# A nanobody against aspartate ammonia-lyase

A glutamate on a surface helix lay at the centre of the site, where CDR1 and CDR3 of the starting nanobody both reached it. The target was a bacterial aspartate ammonia-lyase, or possibly one domain of it. All structures and effects of sequence changes were computed, not measured.

Target: MPKAISRNKTARGNSAQFFVAGELCRRGHSAVVTLGNTPNTDILCSNEEGTRFVHVQVKTYVPGNRTVTVGIKAEKDFGKNFIWVLAGIPAADSNQPFEYYIVPSALVAENVAESHRLWLADAERLQKSRKDSTVRVIHIPPSTSYNGWSIDAFKNRWDLIDALLANPV

Starting nanobody: QVQLQESGGGLVQAGGSLRLSCAASGNISSIKSMGWYRQAPGKEREFVAAIDRYGGQYYADSVKGRFTISRDNAKNTVYLQMNSLKPEDTAVYYCASLVLNYWGQGTQVTVSS

This is the structural model for those sequences.
């Protein structure tokens, strides 16, 4: 059912954005979920004073998945103040915990491009989607990227966003 | 095309400090993020620390607060300052690009109790 698949993914994606924005607010920041007319930014986050900003892109997966889809745009480094939040949102009837990985755009860009290149080169894979694709993924721990990199060190690293928003005291 | 040369390993007593260096040479314009990995005997290679092109630093939980990664772009060198060393830190330490599958030869760090 095409509508059921789209509806479920849309609701899970909305859930992820609200939980991420909620956590940023809980940590004392101002977080605004965009209306979808802001390219590459799902949440615009600022410090209380409005003098520093972080752009947040949210991508959603189900806990237990080996990967999350991030798209070809992820190969671009959007700068120091751009963070990807990879949100593992469990089904409503699941006891699995929510998962969050906070990953800087610079690291995403470098690793997504190389992982895709190596994925295409893997001759033991017989998937048709490996040729001429704009699909890009990040591997979710315990899975690692094809270049061996893992995002495990970025689990719950909300402090990375806190640091970008901190004013000198 | 890119050569990574680690130095600074050795034998140290628990509680001591070591500073590892990783000098990059060759066609280094493609290297943006660098990291340190380690491998103890009989174990899989594990992530230790990374530094991105903007100087952002990232650490494995097991070393956070004890190890500091830094970068000198003028010298094309990445450092790992290792303080409060424990016997569990004993391993071969590898410098690597995070992305481009360039690895150094490794340097042995041995922490005696």
């Amino acid at each position: 059912m095409p509508k059921a698949i789209s509806r479920n993914k849309t609701a899970r994606g909305n859930s992820a954005q609200f939980f991420v924005a909620g956590e940023l607010c809980r940590r004392g920041h101002s977080a605004v979920v965009t209306l979808g007319n802001t390219p590459n930014t799902d949440i615009l986050c600022s410090n209380e004073e409005g003098t520093r900003f972080v752009h947040v892109q949210v991508k959603t997966y189900v806990p237990g998945n080996r990967t999350v889809t991030v798209g070809i745009k992820a190969e671009k480094d959007f700068g120091k103040n751009f963070i990807w939040v990879l949100a593992g949102i469990p089904a409503a009837d699941s006891n699995q915990p929510f998962e969050y990985y906070i990953v800087p755009s610079a690291l995403v860009a470098e690793n997504v491009a190389e992982s895709h290149r190596l994925w295409l080169a893997d001759a033991e894979r017989l998937q048709k989607s490996r040729k001429d694709s704009t699909v890009r993924v990040i591997h979710i721990p315990p899975s690692t990227s094809y270049n061996g990199w893992s995002i495990d060190a970025f689990k719950n690293r909300w402090d990375l966003i806190d640091a970008l928003l901190a004013n000198p005291v | 095309q890119v050569q990574l040369q680690e130095s600074g390993g050795g034998l140290v007593q628990a509680g001591g400090s070591l500073r590892l260096s990783c000098a990059a040479s060759g066609n280094i314009s493609s290297i943006k993020s660098m990291g340190w990995y380690r491998q103890a005997p009989g174990k899989e290679r594990e992530f230790v620390a990374a530094i991105d092109r903007y100087g952002g630093q990232y650490y494995a939980d097991s070393v956070k607060g004890r190890f500091t990664i830094s970068r000198d772009n003028a010298k094309n060198t990445v450092y790992l300052q290792m303080n409060s060393l424990k016997p569990e830190d004993t391993a071969v330490y590898y410098c690597a690009s995070l992305v481009l599958n360039y690895w150094g030869q490794g340097t042995q760090v041995t922490v005696s109790s």

Numbering ran sequentially along each chain, without an antibody scheme. Each candidate carried one or two swaps in the nanobody, made on the best design so far.

## The Glu110 helix and the Arg157 edge

The first candidate combined S33R and D52T. Ser33 had hydrogen-bonded to target Glu110, and Asp52 had rested against target Leu107. Set against the starting design, the variant was predicted to be a far weaker binder. No reliable pose emerged. Arginine may have been too bulky for serine's place, but the two effects could not be separated.

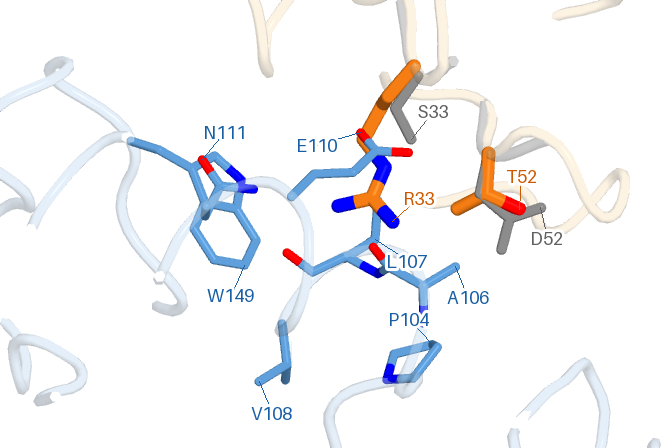
S33R and D52T overlaid on the earlier pose, with old side chains gray, new ones orange, and target residues, including Leu107 and Glu110, blue. The close-ups each come from a single predicted structure, whose polar contacts are dashed; the description keeps to bonds found in a majority of the models.

Next came V99I and N101G in CDR3. Val99 had touched target Glu110, Asn111 and Glu114, while Asn101 had no lasting contact. Predicted engagement intensified, and both swaps were kept. Ile99 retained those neighbours, reached target Trp149 and made a backbone hydrogen bond to Asn147. Its extra carbon probably bridged a gap to the tryptophan ring.

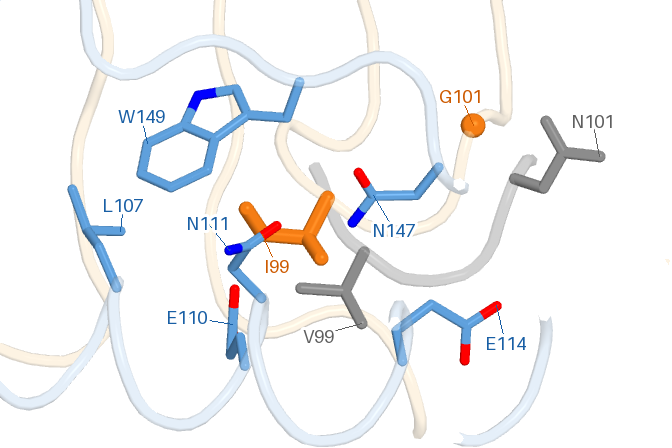
V99I and N101G, with target Glu110, Asn147 and Trp149.

Y59S replaced a CDR2 tyrosine that grazed target Arg157. The model indicated improved binding, and the swap was carried forward. Ser59 formed a backbone hydrogen bond to Arg157, perhaps because a change of side chain let the main chain settle differently.

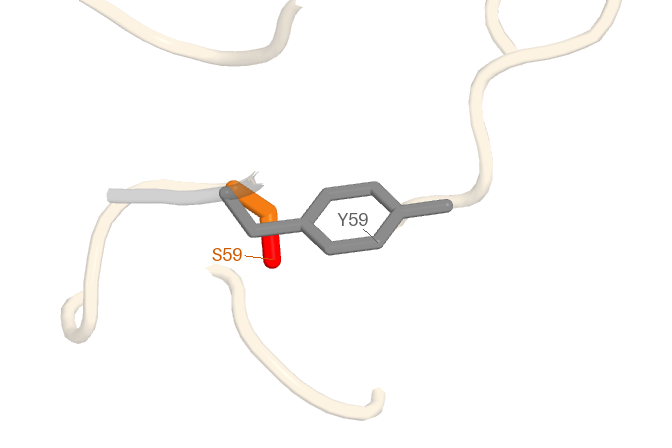
Y59S, with no target residue near enough to draw.

I99V shortened the isoleucine lying between the target helix and Trp149. Relative to the best design so far, it was expected to bind worse. Valine kept the helix contacts and the Asn147 bond but lost Trp149, suggesting that isoleucine's reach mattered in its own right.

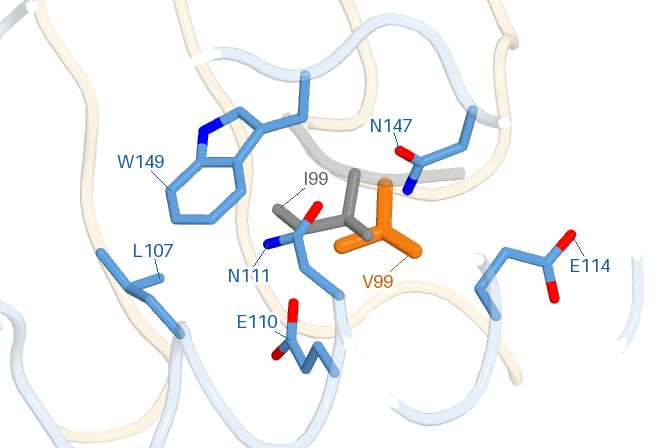
I99V beside target Asn111, Asn147 and Trp149.

K32Q changed a CDR1 lysine that leaned on target Glu110. This variant was a weaker binder in the prediction. Glutamine still touched Glu110, so contacts did not explain the drop, though losing a positive charge near the glutamate might have.

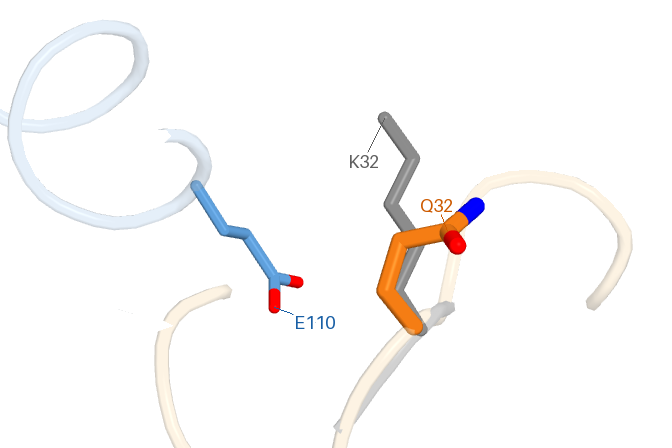
K32Q beside target Glu110.

## CDR2, from the Asp77 loop to the hydrophobic patch

Y54W enlarged a ring that hydrogen-bonded to target Asp77 and lay against Gly79, Lys80 and Ala106. Modelled engagement remained about steady, and Tyr54 stayed. Tryptophan kept the bond and the loop contacts, while the Ala106 contact passed to binder Asp52. Either ring could donate a hydrogen bond, and extra size apparently added little.

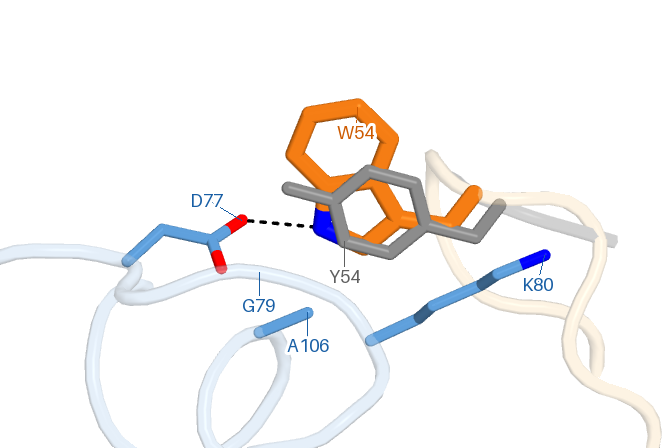
Y54W with target Asp77, Gly79, Lys80 and Ala106.

D52V and I99Q came together. Asp52 had only brushed target Leu107, whereas Ile99 spanned the target helix and Trp149. The model pointed to severely impaired binding and could not place the nanobody with confidence. A polar amide may have suited the space beside Trp149 poorly, although losing Asp52 could also have been responsible.

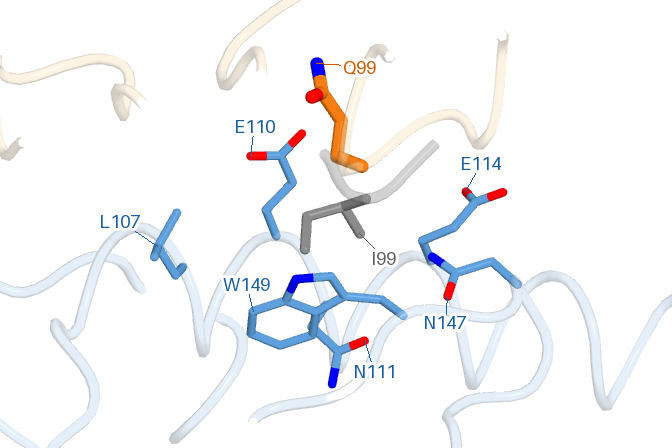
I99Q overlaid on the earlier pose, near target Glu110, Asn111 and Trp149.

Y58E replaced the tyrosine covering target Pro104, Leu107, Phe154 and Leu160. Compared with the best design so far, it was predicted to bind far worse. There was no trustworthy pose to inspect. A charged carboxylate is costly to bury, and probably could not stand in for a ring on this hydrophobic patch.

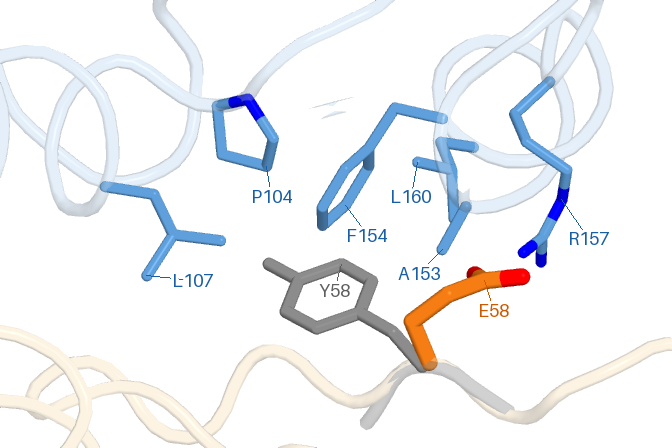
Y58E overlaid on the earlier pose, with target Pro104, Leu107, Phe154 and Leu160.

## The Glu114 end of the helix and the CDR2 strand

S30R lengthened a CDR1 serine with no consistent target contact. The variant was computed to be a stronger binder and became the best design so far. Arg30 formed a salt bridge with target Glu114, and binder Lys32 gained a backbone hydrogen bond to Glu110. These gains seemingly outweighed the nearby positive charge of target Arg117.

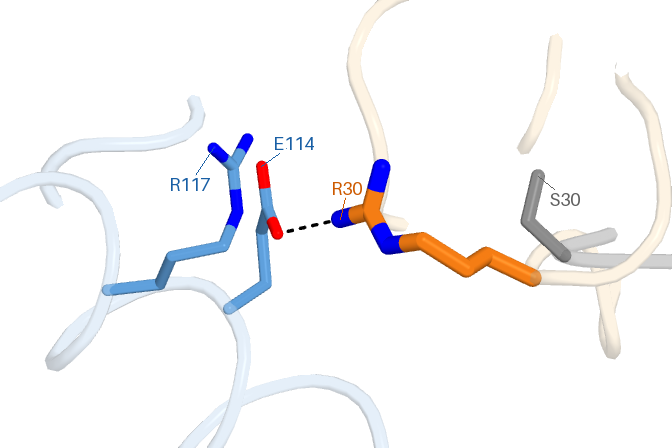
S30R with target Glu114 and Arg117.

S33G and L100M altered the serine bonded to target Glu110 and a leucine resting on target Glu114. Predicted engagement faded sharply, leaving the pose uncertain. Loss of the serine hydroxyl was a plausible cause, but methionine's share remained unknown.

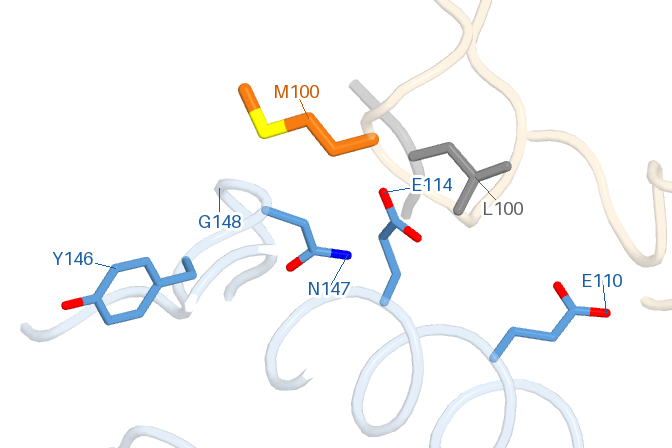
L100M near target Glu114, Tyr146 and Asn147.

R30S and S59K changed the arginine paired with target Glu114 and a serine that by then only skimmed target Arg157. The model reported impaired binding. Lys59 made a backbone hydrogen bond to Arg157, but the salt bridge vanished, as did binder Lys32's bond to Glu110. Undoing the earlier S30R gain probably accounted for the decline, though lysine was never tested alone.

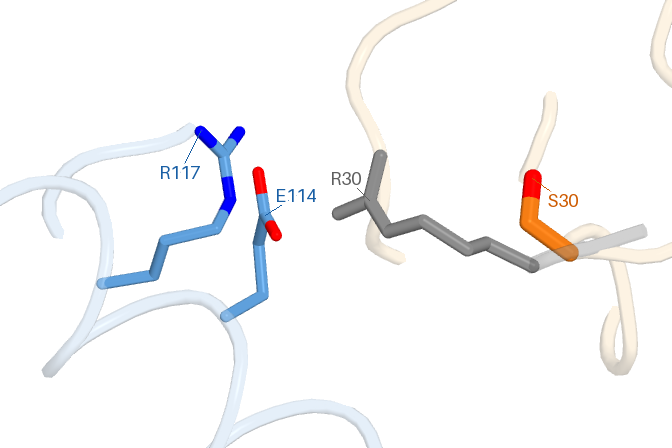
R30S with target Glu114 and Arg117.

Y58D exchanged the tyrosine on the target's Pro104, Leu107, Phe154 and Leu160 patch for aspartate. Relative to the best design so far, it was expected to bind far worse. As with glutamate, no dependable pose resulted, reinforcing the inference that an acid could not replace the ring's nonpolar packing.

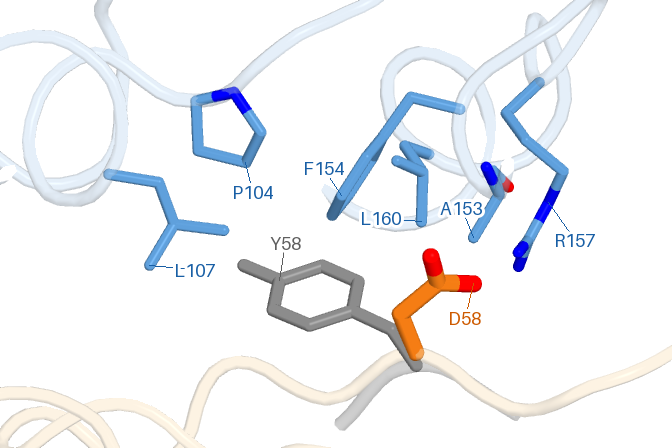
Y58D overlaid on the earlier pose, with target Pro104, Leu107, Phe154 and Leu160.

## The Asp77 and Trp149 loops

Y54K and I99T replaced the ring bonded to target Asp77 and the isoleucine touching target Glu110, Asn111 and Trp149. The variant was modelled as a much weaker binder, and its placement was unresolved. Lysine lacked a flat ring, and threonine was shorter and more polar than isoleucine, so either swap could have cost packing.

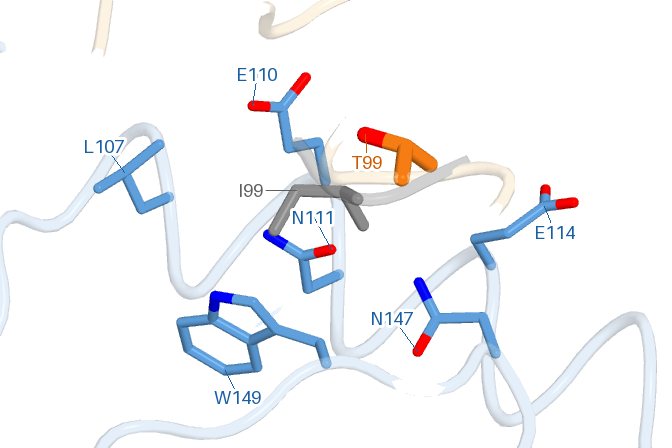
I99T near target Glu110, Asn111 and Trp149.

Y54H was paired with L98P. Tyr54 had contacted the target's Asp77 loop and Ala106, and Leu98 had touched target Leu107 and Trp149. Engagement strengthened in the prediction, and both swaps were kept. His54 preserved the Asp77 bond and loop contacts, and Pro98 stayed against Trp149. Elsewhere in the binder, Asp52 took over target Ala106, Ile99 took over Leu107, and Leu100 gained a backbone hydrogen bond to Asn147. Proline may have stiffened CDR3 in a suitable shape, but neither swap could be credited separately.

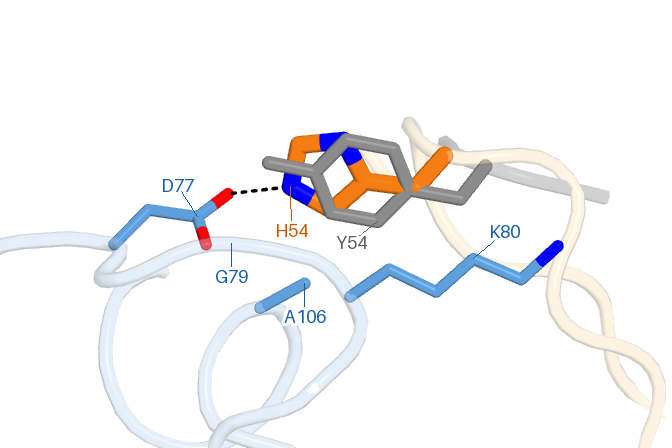
Y54H with target Asp77, Gly79, Lys80 and Ala106.

D52G removed the side chain now lying against target Ala106 and Leu107. The model gave greatly impaired binding, with no convincing pose. Glycine would have given up that packing and may also have loosened CDR2.

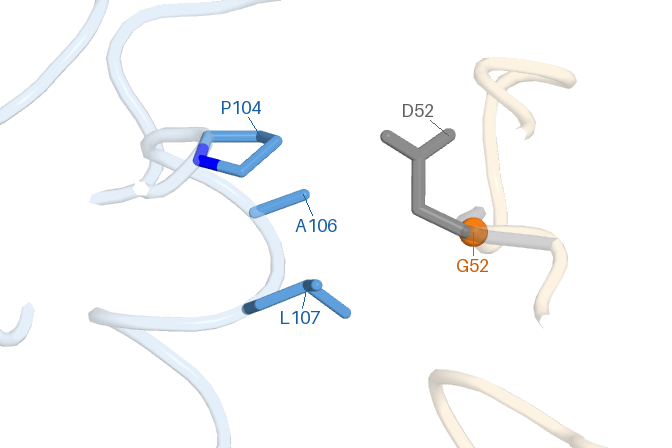
D52G overlaid on the earlier pose, with target Pro104, Ala106 and Leu107.

P98G replaced the proline against target Trp149. Compared with the best design so far, it was predicted to bind far worse. Gly98 only grazed target Glu110 and Asn111, and binder Ile99 lost its contacts with Glu110 and Trp149 and its bond to Asn147. The spread to a neighbour suggested that position 98 supported the shape of CDR3, which flexible glycine could not do.

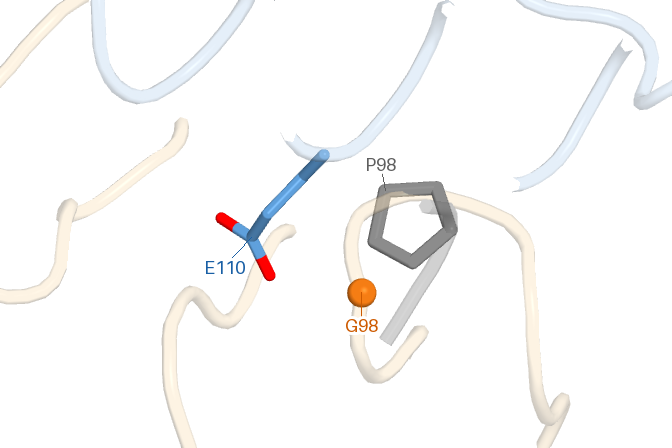
P98G near target Glu110, with the earlier binder overlaid on the new pose.

## The whole interface

The best design overall came from the Y54H and L98P candidate, and also carried S30R, Y59S, V99I and N101G. It was predicted to bind far better than the start, with a confidently modelled interface.

Final nanobody: QVQLQESGGGLVQAGGSLRLSCAASGNISRIKSMGWYRQAPGKEREFVAAIDRHGGQYSADSVKGRFTISRDNAKNTVYLQMNSLKPEDTAVYYCASPILGYWGQGTQVTVSS

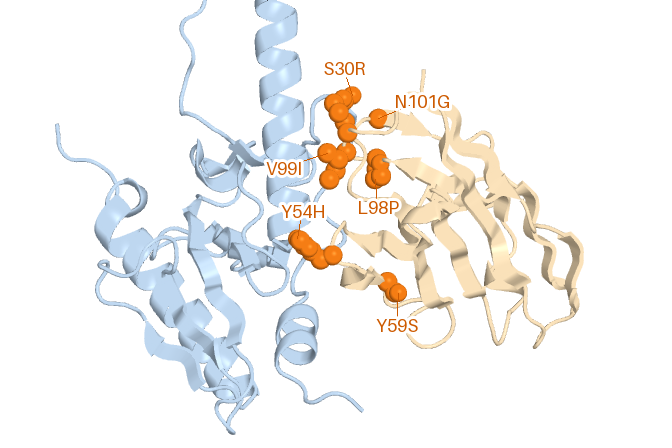
The final complex, with the target pale blue, the binder pale orange and side chains that differ from the start as orange spheres.

Along the target's acidic helix face, the predictions favored positive charge in CDR1, with Arg30 reaching Glu114 and Lys32 beside Glu110. Small, polar Ser33 also bonded to Glu110, though it was never changed alone. At the target's Asp77 loop, binder Arg53 supplied a salt bridge, and position 54 accommodated rings able to donate a hydrogen bond.

On the nonpolar surfaces, the predictions favored binder Tyr58 over the patch around target Phe154, and Ile99 against target Trp149. Pro98 sat alongside, while the backbone at positions 99 and 100 bonded to target Asn147. Serine was preferred to tyrosine at position 59, and Asp52 was best left in place against target Ala106 and Leu107.

The clearest things to avoid, judged from single swaps, were acids at binder position 58 and glycine at 52 or 98. Valine at 99 and glutamine at 32 carried smaller but plain predicted costs.